The target is 1,4-alpha-glucan branching enzyme.

Target sequence: MTSKTTRDHDTIRNWAEARGGRPSRVQGDRDGGLLRLDFGEPEEALEEIGWDEFFRIFDDRGLEFIYQDHLASGEESRFNRFVRTD

Starting nanobody, numbered sequentially along the chain: QVQLQESGGGLVQPGGSLRLSCAASGDVASLWEVGWYRQSPGKQRELVATIDIFDDTDHVYSVKGRFTISRENAKNAWYLQMNSLKPEDTGVYYCHALNFLRIKSWGQGTQVTVSS

In silico complex, binder last:
């Protein structure tokens, strides 16, 4: 079981949507630009945004997406991180 | 499956400092991210800062440079050092943990009041 890294927008979107993840940013932090994927019940601290805006912030912040397809058990993983490349 | 307990809140004057602590028990090995959230009167609960198992941190803009999240693995504890406190930092601060399955756990909260 290994993690993967990508900056490809389609890869990120397809991975997230397959797992019910929604593109979000931290609520009320307009200048911070902190991105998250929100799964399950909408989290109060997150604000859902469109994929276009999500990827604009992602590119502007120089981020990478680190993710895992499956857990050791074989179940789908929701493990994901957004990390700055510097 | 993880129990979180906050401490360190209190009343402090503007410009003062406080250090919040979050102690975790239970299935702590499964945790992948811990964060601090706050809820001011009349507002929704909002993120303040996060730290993951790789020690990568995020802080919201309004606290950047003033607040620092950290962790102490030997004690299963996380901290929020709050410096240069302002009245707008007043609220209930909650510890929040996320495990690798993205199951969320919340503490009960600790009150921080910044008032002259």
């Amino acid at each position: 079981m290994t993690s993967k890294t990508t900056r490809d927008h389609d890869t990120i979107r397809n991975w997230a949507e397959a797992r019910g993840g929604r593109p979000s940013r931290v609520q009320g932090d307009r200048d911070g630009g902190l991105l998250r994927l929100d799964f399950g019940e909408p989290e109060e601290a997150l604000e859902e945004i469109g994929w276009d805006e999500f990827f604009r912030i992602f590119d502007d912040r120089g981020l990478e997406f680190i993710y895992q397809d499956h857990l050791a058990s074989g179940e789908e993983s929701r493990f994901n991180r957004f990390v700055r490349t510097d | 499956q993880v129990q979180l307990q906050e401490s360190g809140g209190g009343l402090v004057q503007p410009g003062g400092s406080l250090r919040l602590s979050c102690a975790a028990s239970g299935d702590v090995a499964s945790l992948w991210e811990v964060g601090w959230y706050r809820q001011s009167p009349g507002k929704q609960r909002e993120l303040v800062a996060t730290i993951d198992i790789f020690d990568d941190t995020d802080h919201v803009y309004s606290v950047k440079g003033r607040f620092t999240i950290s962790r102490e693995n030997a004690k299963n504890a996380w901290y929020l050092q709050m410096n240069s406190l302002k009245p707008e930092d007043t609220g209930v601060y909650y510890c929040h943990a996320l495990n690798f399955l993205r199951i969320k756990s919340w503490g009960q909260g600790t009150q921080v009041t910044v008032s002259s």

The structures and effects on binding described here are computed predictions, presumably reasonable, but never measured.

Mutating phenylalanine 100 to tyrosine in CDR3 yields a binder predicted to grip the target more firmly than the starting design. The phenylalanine only grazes target Phe79, whereas the tyrosine rests against target Leu71. Binder Trp32 also trades target Arg81 for Arg78, and binder Phe54 reaches target Phe79. Better seating of these rings may explain the gain. This design becomes the reference, the best so far, on which subsequent mutations are made.

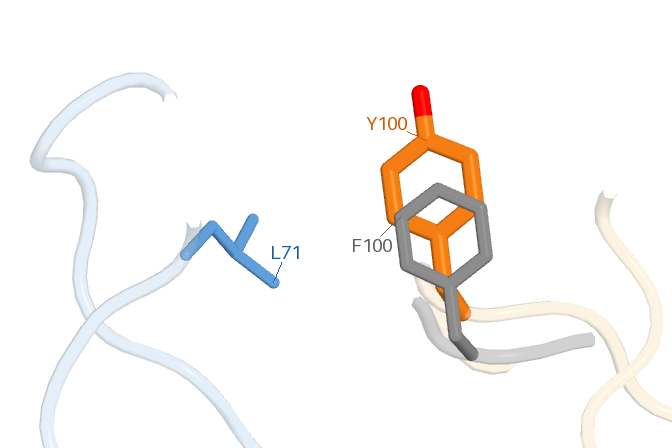
Phenylalanine 100 to tyrosine beside target Leu71, with the old side chain gray, the new one orange and the target blue. Each close-up shows one of several predicted models, with close polar atoms joined by dashes; some don't hold up in repeat predictions, and the text doesn't count them.

The predicted effect of tryptophan 32 to histidine, in CDR1, is severely detrimental. The indole spans target Arg78 and Phe79, while the smaller, more polar imidazole keeps only Phe79. New hydrogen bonds elsewhere do not compensate, which suggests that this patch needs a broad aromatic face.

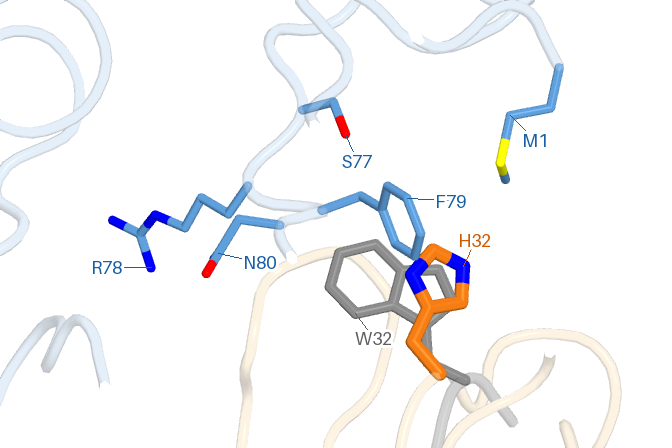
Tryptophan 32 to histidine, with target Arg78, Phe79 and Asn80.

Tyrosine 100 to tryptophan is computed to be a regression from the reference. The larger ring leaves target Leu71 for Met1 and Phe79, and binder Trp32 shifts from target Arg78 back to Arg81. Extra aromatic surface apparently does not make up for the altered seating, so tyrosine stays.

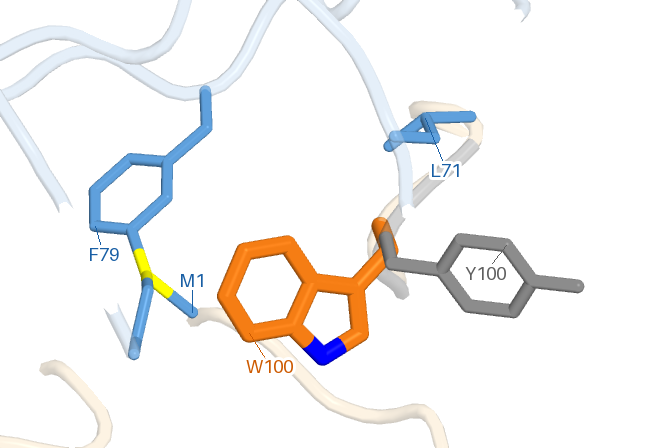
Tyrosine 100 to tryptophan among target Met1, Leu71 and Phe79.

My expectation from the model is that lysine 104 to arginine, in CDR3, leaves binding about the same. Either cation forms a salt bridge with target Glu43, although arginine gives up lysine's packing against that residue. The charge pair seems to be what counts, and the reference keeps lysine.

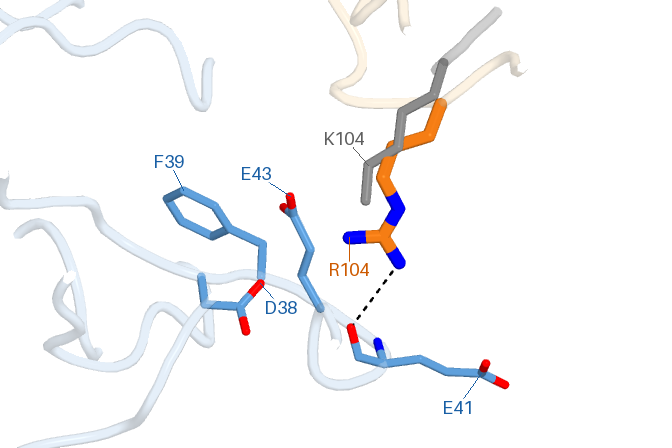
Lysine 104 to arginine near target Asp38, Glu41 and Glu43.

The arginine 102 to lysine variant, also in CDR3, loses predicted affinity. Both side chains lie against target Phe39 and Arg78, so their own contacts do not explain the drop. Binder Trp32 does lose its contact with target Arg78, but whether that matters is uncertain.

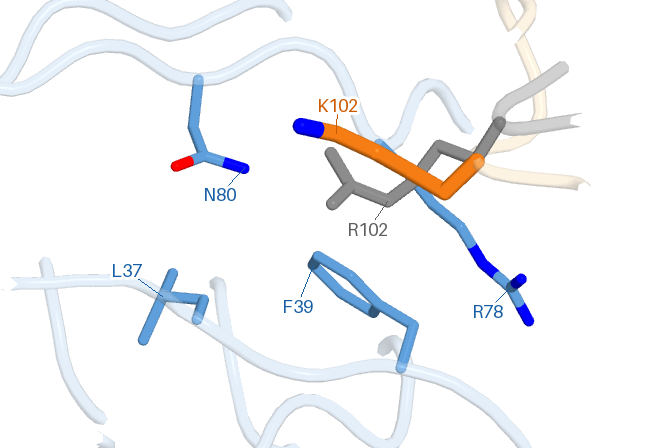
Arginine 102 to lysine beside target Phe39 and Arg78.

Here we model phenylalanine 54 to asparagine, in CDR2, together with tyrosine 100 to glycine, and the pair appears to impair binding greatly. Phe54 leaned on target Met1 and Phe79, whereas Asn54 scarcely reaches Met1. Gly100 gains a main-chain hydrogen bond with target Arg78 but gives up the packing on target Leu71, which binder Leu101 takes over. Removing two rings probably costs too much nonpolar contact, though the loss cannot be apportioned between them.

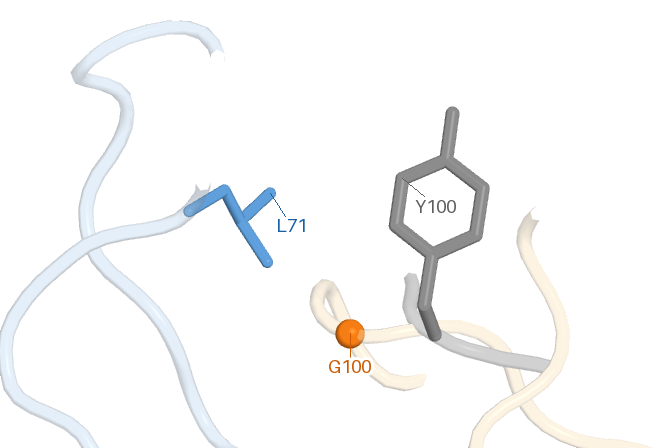
Tyrosine 100 to glycine, with target Leu71.

Changing arginine 102 to asparagine gives a binder expected to hold the target more tightly than the reference does. Asparagine keeps the contacts with target Phe39 and Arg78, and binder Tyr100 adds packing on target Met1 and a main-chain hydrogen bond with Arg78, which binder Trp32 no longer touches. Target Arg36 changes partners, leaving binder Thr50 and Asp58 for a salt bridge with binder Glu33. A short, neutral side chain may let CDR3 settle more easily beside the positive Arg78. This is the new reference.

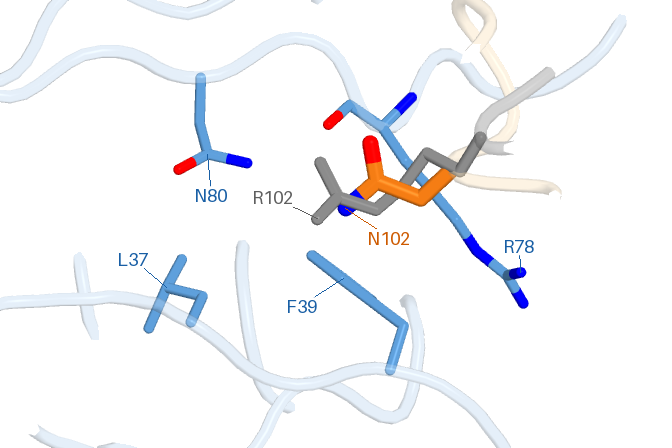
Arginine 102 to asparagine, with target Phe39, Arg78 and Asn80.

The computed effect of glutamate 33 to tyrosine, in CDR1, is strongly unfavorable. The salt bridge with target Arg36 gives way to packing and a hydrogen bond. Binder Thr50 and Asp58 regain that arginine, while binder Leu101 loses target Glu75. I infer that a bulky neutral ring is a poor substitute for a carboxylate next to Arg36.

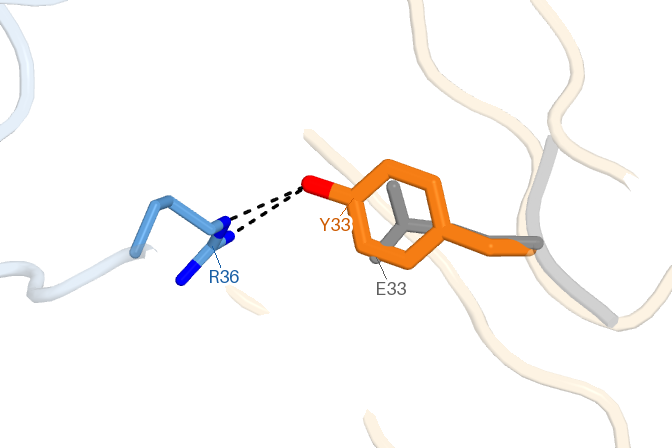
Glutamate 33 to tyrosine beside target Arg36.

Phenylalanine 54 to glutamine, combined with lysine 104 to arginine, is a predicted improvement on the reference. Gln54 lets go of target Met1 and Phe79 but stays against Arg81. Where Lys104 paired with target Glu43, Arg104 lies along it and forms a salt bridge with target Asp38. Binder Thr50 and Asp58 recover target Arg36, and binder Trp32 gains target Asn80. Arg104 alone was neutral in an earlier background, so neither mutation can be credited separately. Both are carried into the new reference.

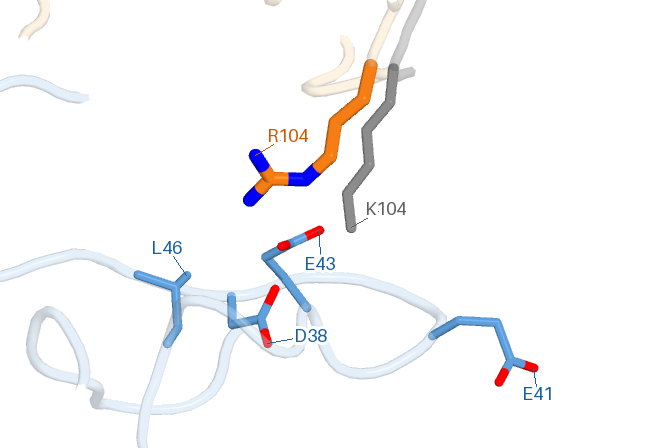
Lysine 104 to arginine, with target Asp38, Glu43 and Leu46.

I expect from the model that returning tyrosine 100 to phenylalanine leaves binding essentially unchanged. Both rings touch target Met1, Leu71 and Phe79, and both residues make main-chain hydrogen bonds with target Arg78 and Phe79. The hydroxyl looks dispensable in this background, despite its earlier benefit. The reference retains tyrosine.

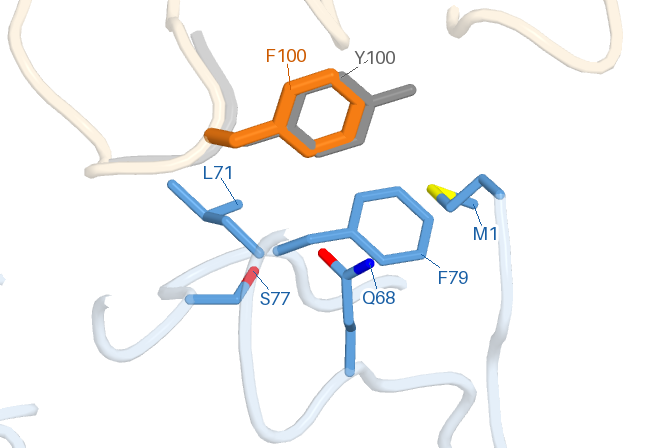
Tyrosine 100 to phenylalanine among target Met1, Leu71 and Phe79.

The leucine 101 to tyrosine variant, in CDR3, suffers a large loss of predicted affinity. Leucine rests on target Leu71 and Glu75, and tyrosine keeps the former while hydrogen bonding to the latter. However, neighboring binder Tyr100 loses its main-chain bond to target Phe79, so the rigid ring may be displacing the loop.

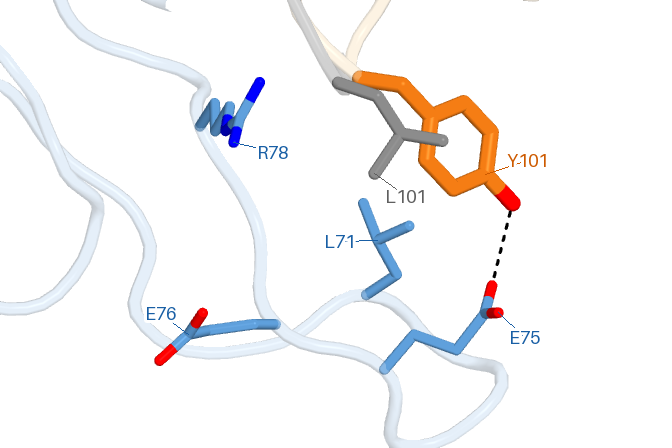
Leucine 101 to tyrosine near target Leu71 and Glu75.

When glutamine 54 to glutamate is modeled, binding appears largely unaffected. Either side chain lies against target Arg81, and the added negative charge produces no salt bridge there. Elsewhere, binder Arg45 loses its salt bridge with target Glu44. The reference keeps glutamine.

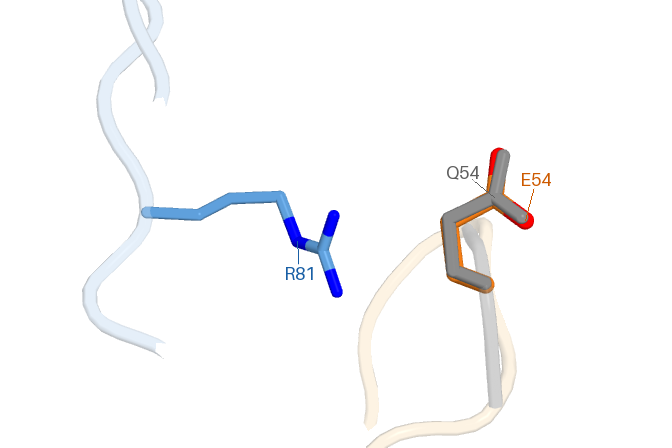
Glutamine 54 to glutamate beside target Arg81.

Mutating asparagine 102 to tyrosine yields a binder predicted to grip far less firmly. Tyrosine still contacts target Phe39 and Arg78, but lacks the hydrogen bond that asparagine makes to the Arg78 backbone in the current reference. Binder Trp32 also slips from target Asn80 and Arg81 to Arg78, and binder Arg45 loses its salt bridge with target Glu43. The site seems to suit a compact amide better than a large ring.

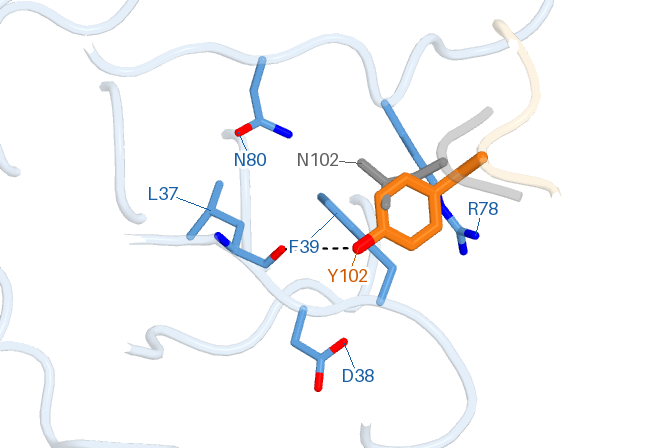
Asparagine 102 to tyrosine, with target Phe39, Arg78 and Asn80.

The modeled effect of aspartate 52 to isoleucine with glutamine 54 to asparagine, both in CDR2, is highly detrimental. In the reference both residues touch target Arg81, and Asp52 forms a salt bridge with it. The mutant cannot be placed reliably on the target, so its contacts are unknown. Loss of that charge pair is a plausible cause, but it is not isolated here.

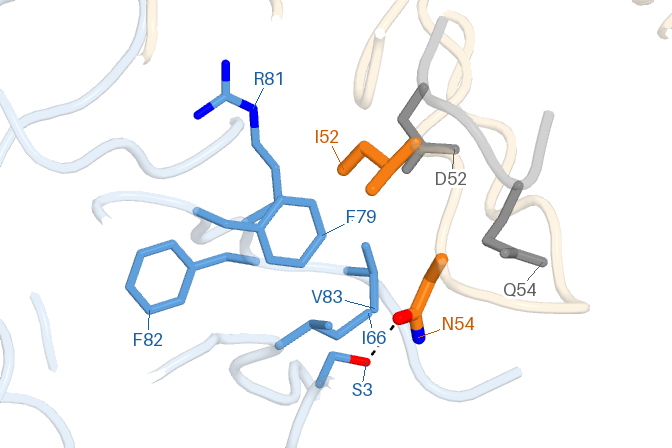
Aspartate 52 to isoleucine and glutamine 54 to asparagine, with target Phe79, Arg81 and Val83.

Leucine 101 to lysine brings no appreciable change from the reference in predicted binding. Lysine's flexible hydrocarbon stem preserves the contact with target Leu71, and its amine forms a salt bridge with target Glu75, where leucine simply packed. The cost of desolvating the charges may cancel the benefit. Leucine stays.

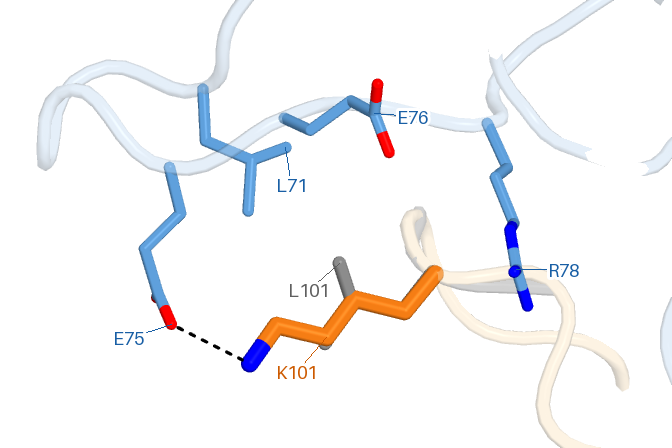
Leucine 101 to lysine near target Leu71 and Glu75.

My reading of the prediction is that aspartate 58 to methionine, in CDR2, weakens binding. Methionine still touches target Leu34 but cannot form the salt bridge with target Arg36. Contacts from binder Gln54 to target Arg81 and from binder Val60 to target Asp29 also disappear. Nonpolar contact alone seems insufficient at this position.

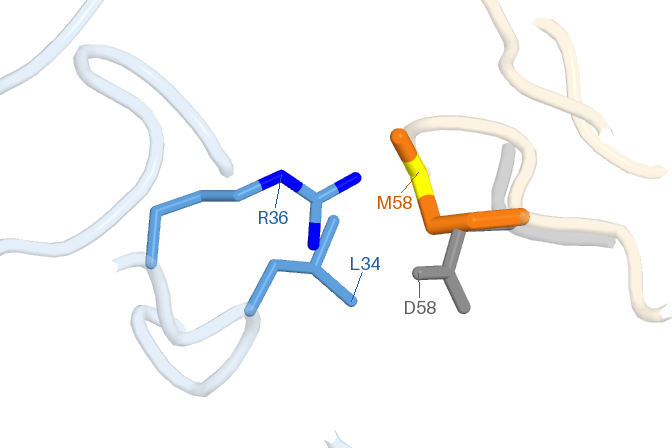
Aspartate 58 to methionine beside target Leu34 and Arg36.

The variant combining aspartate 52 to glutamate with leucine 101 to histidine loses a great deal of predicted affinity. No dependable binding mode emerges, so we cannot tell what becomes of the salt bridge with target Arg81 or the packing on target Leu71 and Glu75. The longer acid may misplace its charge, or the histidine ring may fit poorly, and either or both could be responsible.

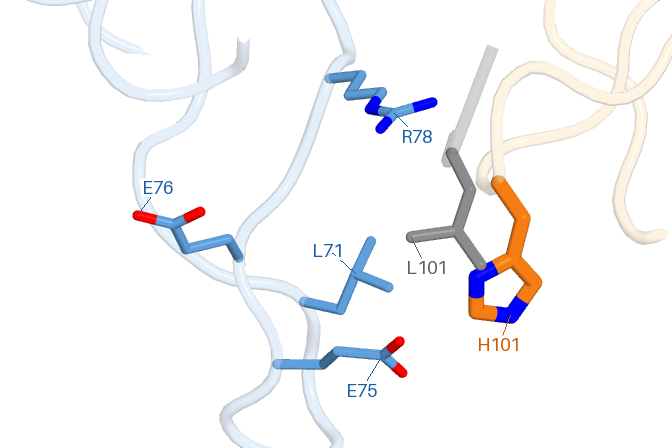
Leucine 101 to histidine, with target Leu71, Glu75 and Arg78.

The best design overall carries phenylalanine 54 to glutamine, phenylalanine 100 to tyrosine, arginine 102 to asparagine and lysine 104 to arginine. It is predicted to bind far better than the starting nanobody, with a confidently modeled interface.

Its sequence is: QVQLQESGGGLVQPGGSLRLSCAASGDVASLWEVGWYRQSPGKQRELVATIDIQDDTDHVYSVKGRFTISRENAKNAWYLQMNSLKPEDTGVYYCHALNYLNIRSWGQGTQVTVSS

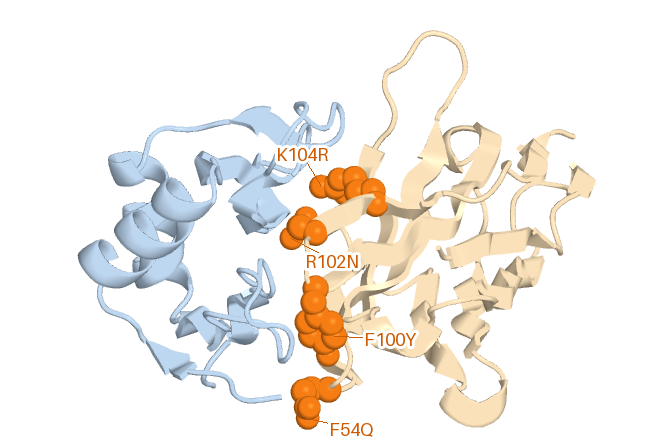
The whole final complex, with the target pale blue, the binder pale orange and the side chains that differ from the start as orange spheres.

Against this target, the predictions favor acidic binder residues facing two target arginines: Glu33 and Asp58 at Arg36, and probably Asp52 at Arg81, although Asp52 is only ever changed alongside another residue. They also favor a broad aromatic side chain, Trp32, over target Phe79 to Arg81. Binder position 54 accepts glutamine or glutamate, and position 104 suits a cation facing target Asp38 and Glu43, with arginine in the best combination.

In the rest of CDR3, the favored arrangement is tyrosine or phenylalanine at 100, leucine or lysine at 101 against target Leu71, and a compact asparagine at 102, with the loop hydrogen bonded to the backbone of target Arg78 and Phe79. The predictions argue against shrinking Trp32 to histidine, replacing the key acids with neutral side chains, or stripping the rings from 54 and 100 together. They likewise disfavor tryptophan at 100, tyrosine at 101, and tyrosine or lysine at 102.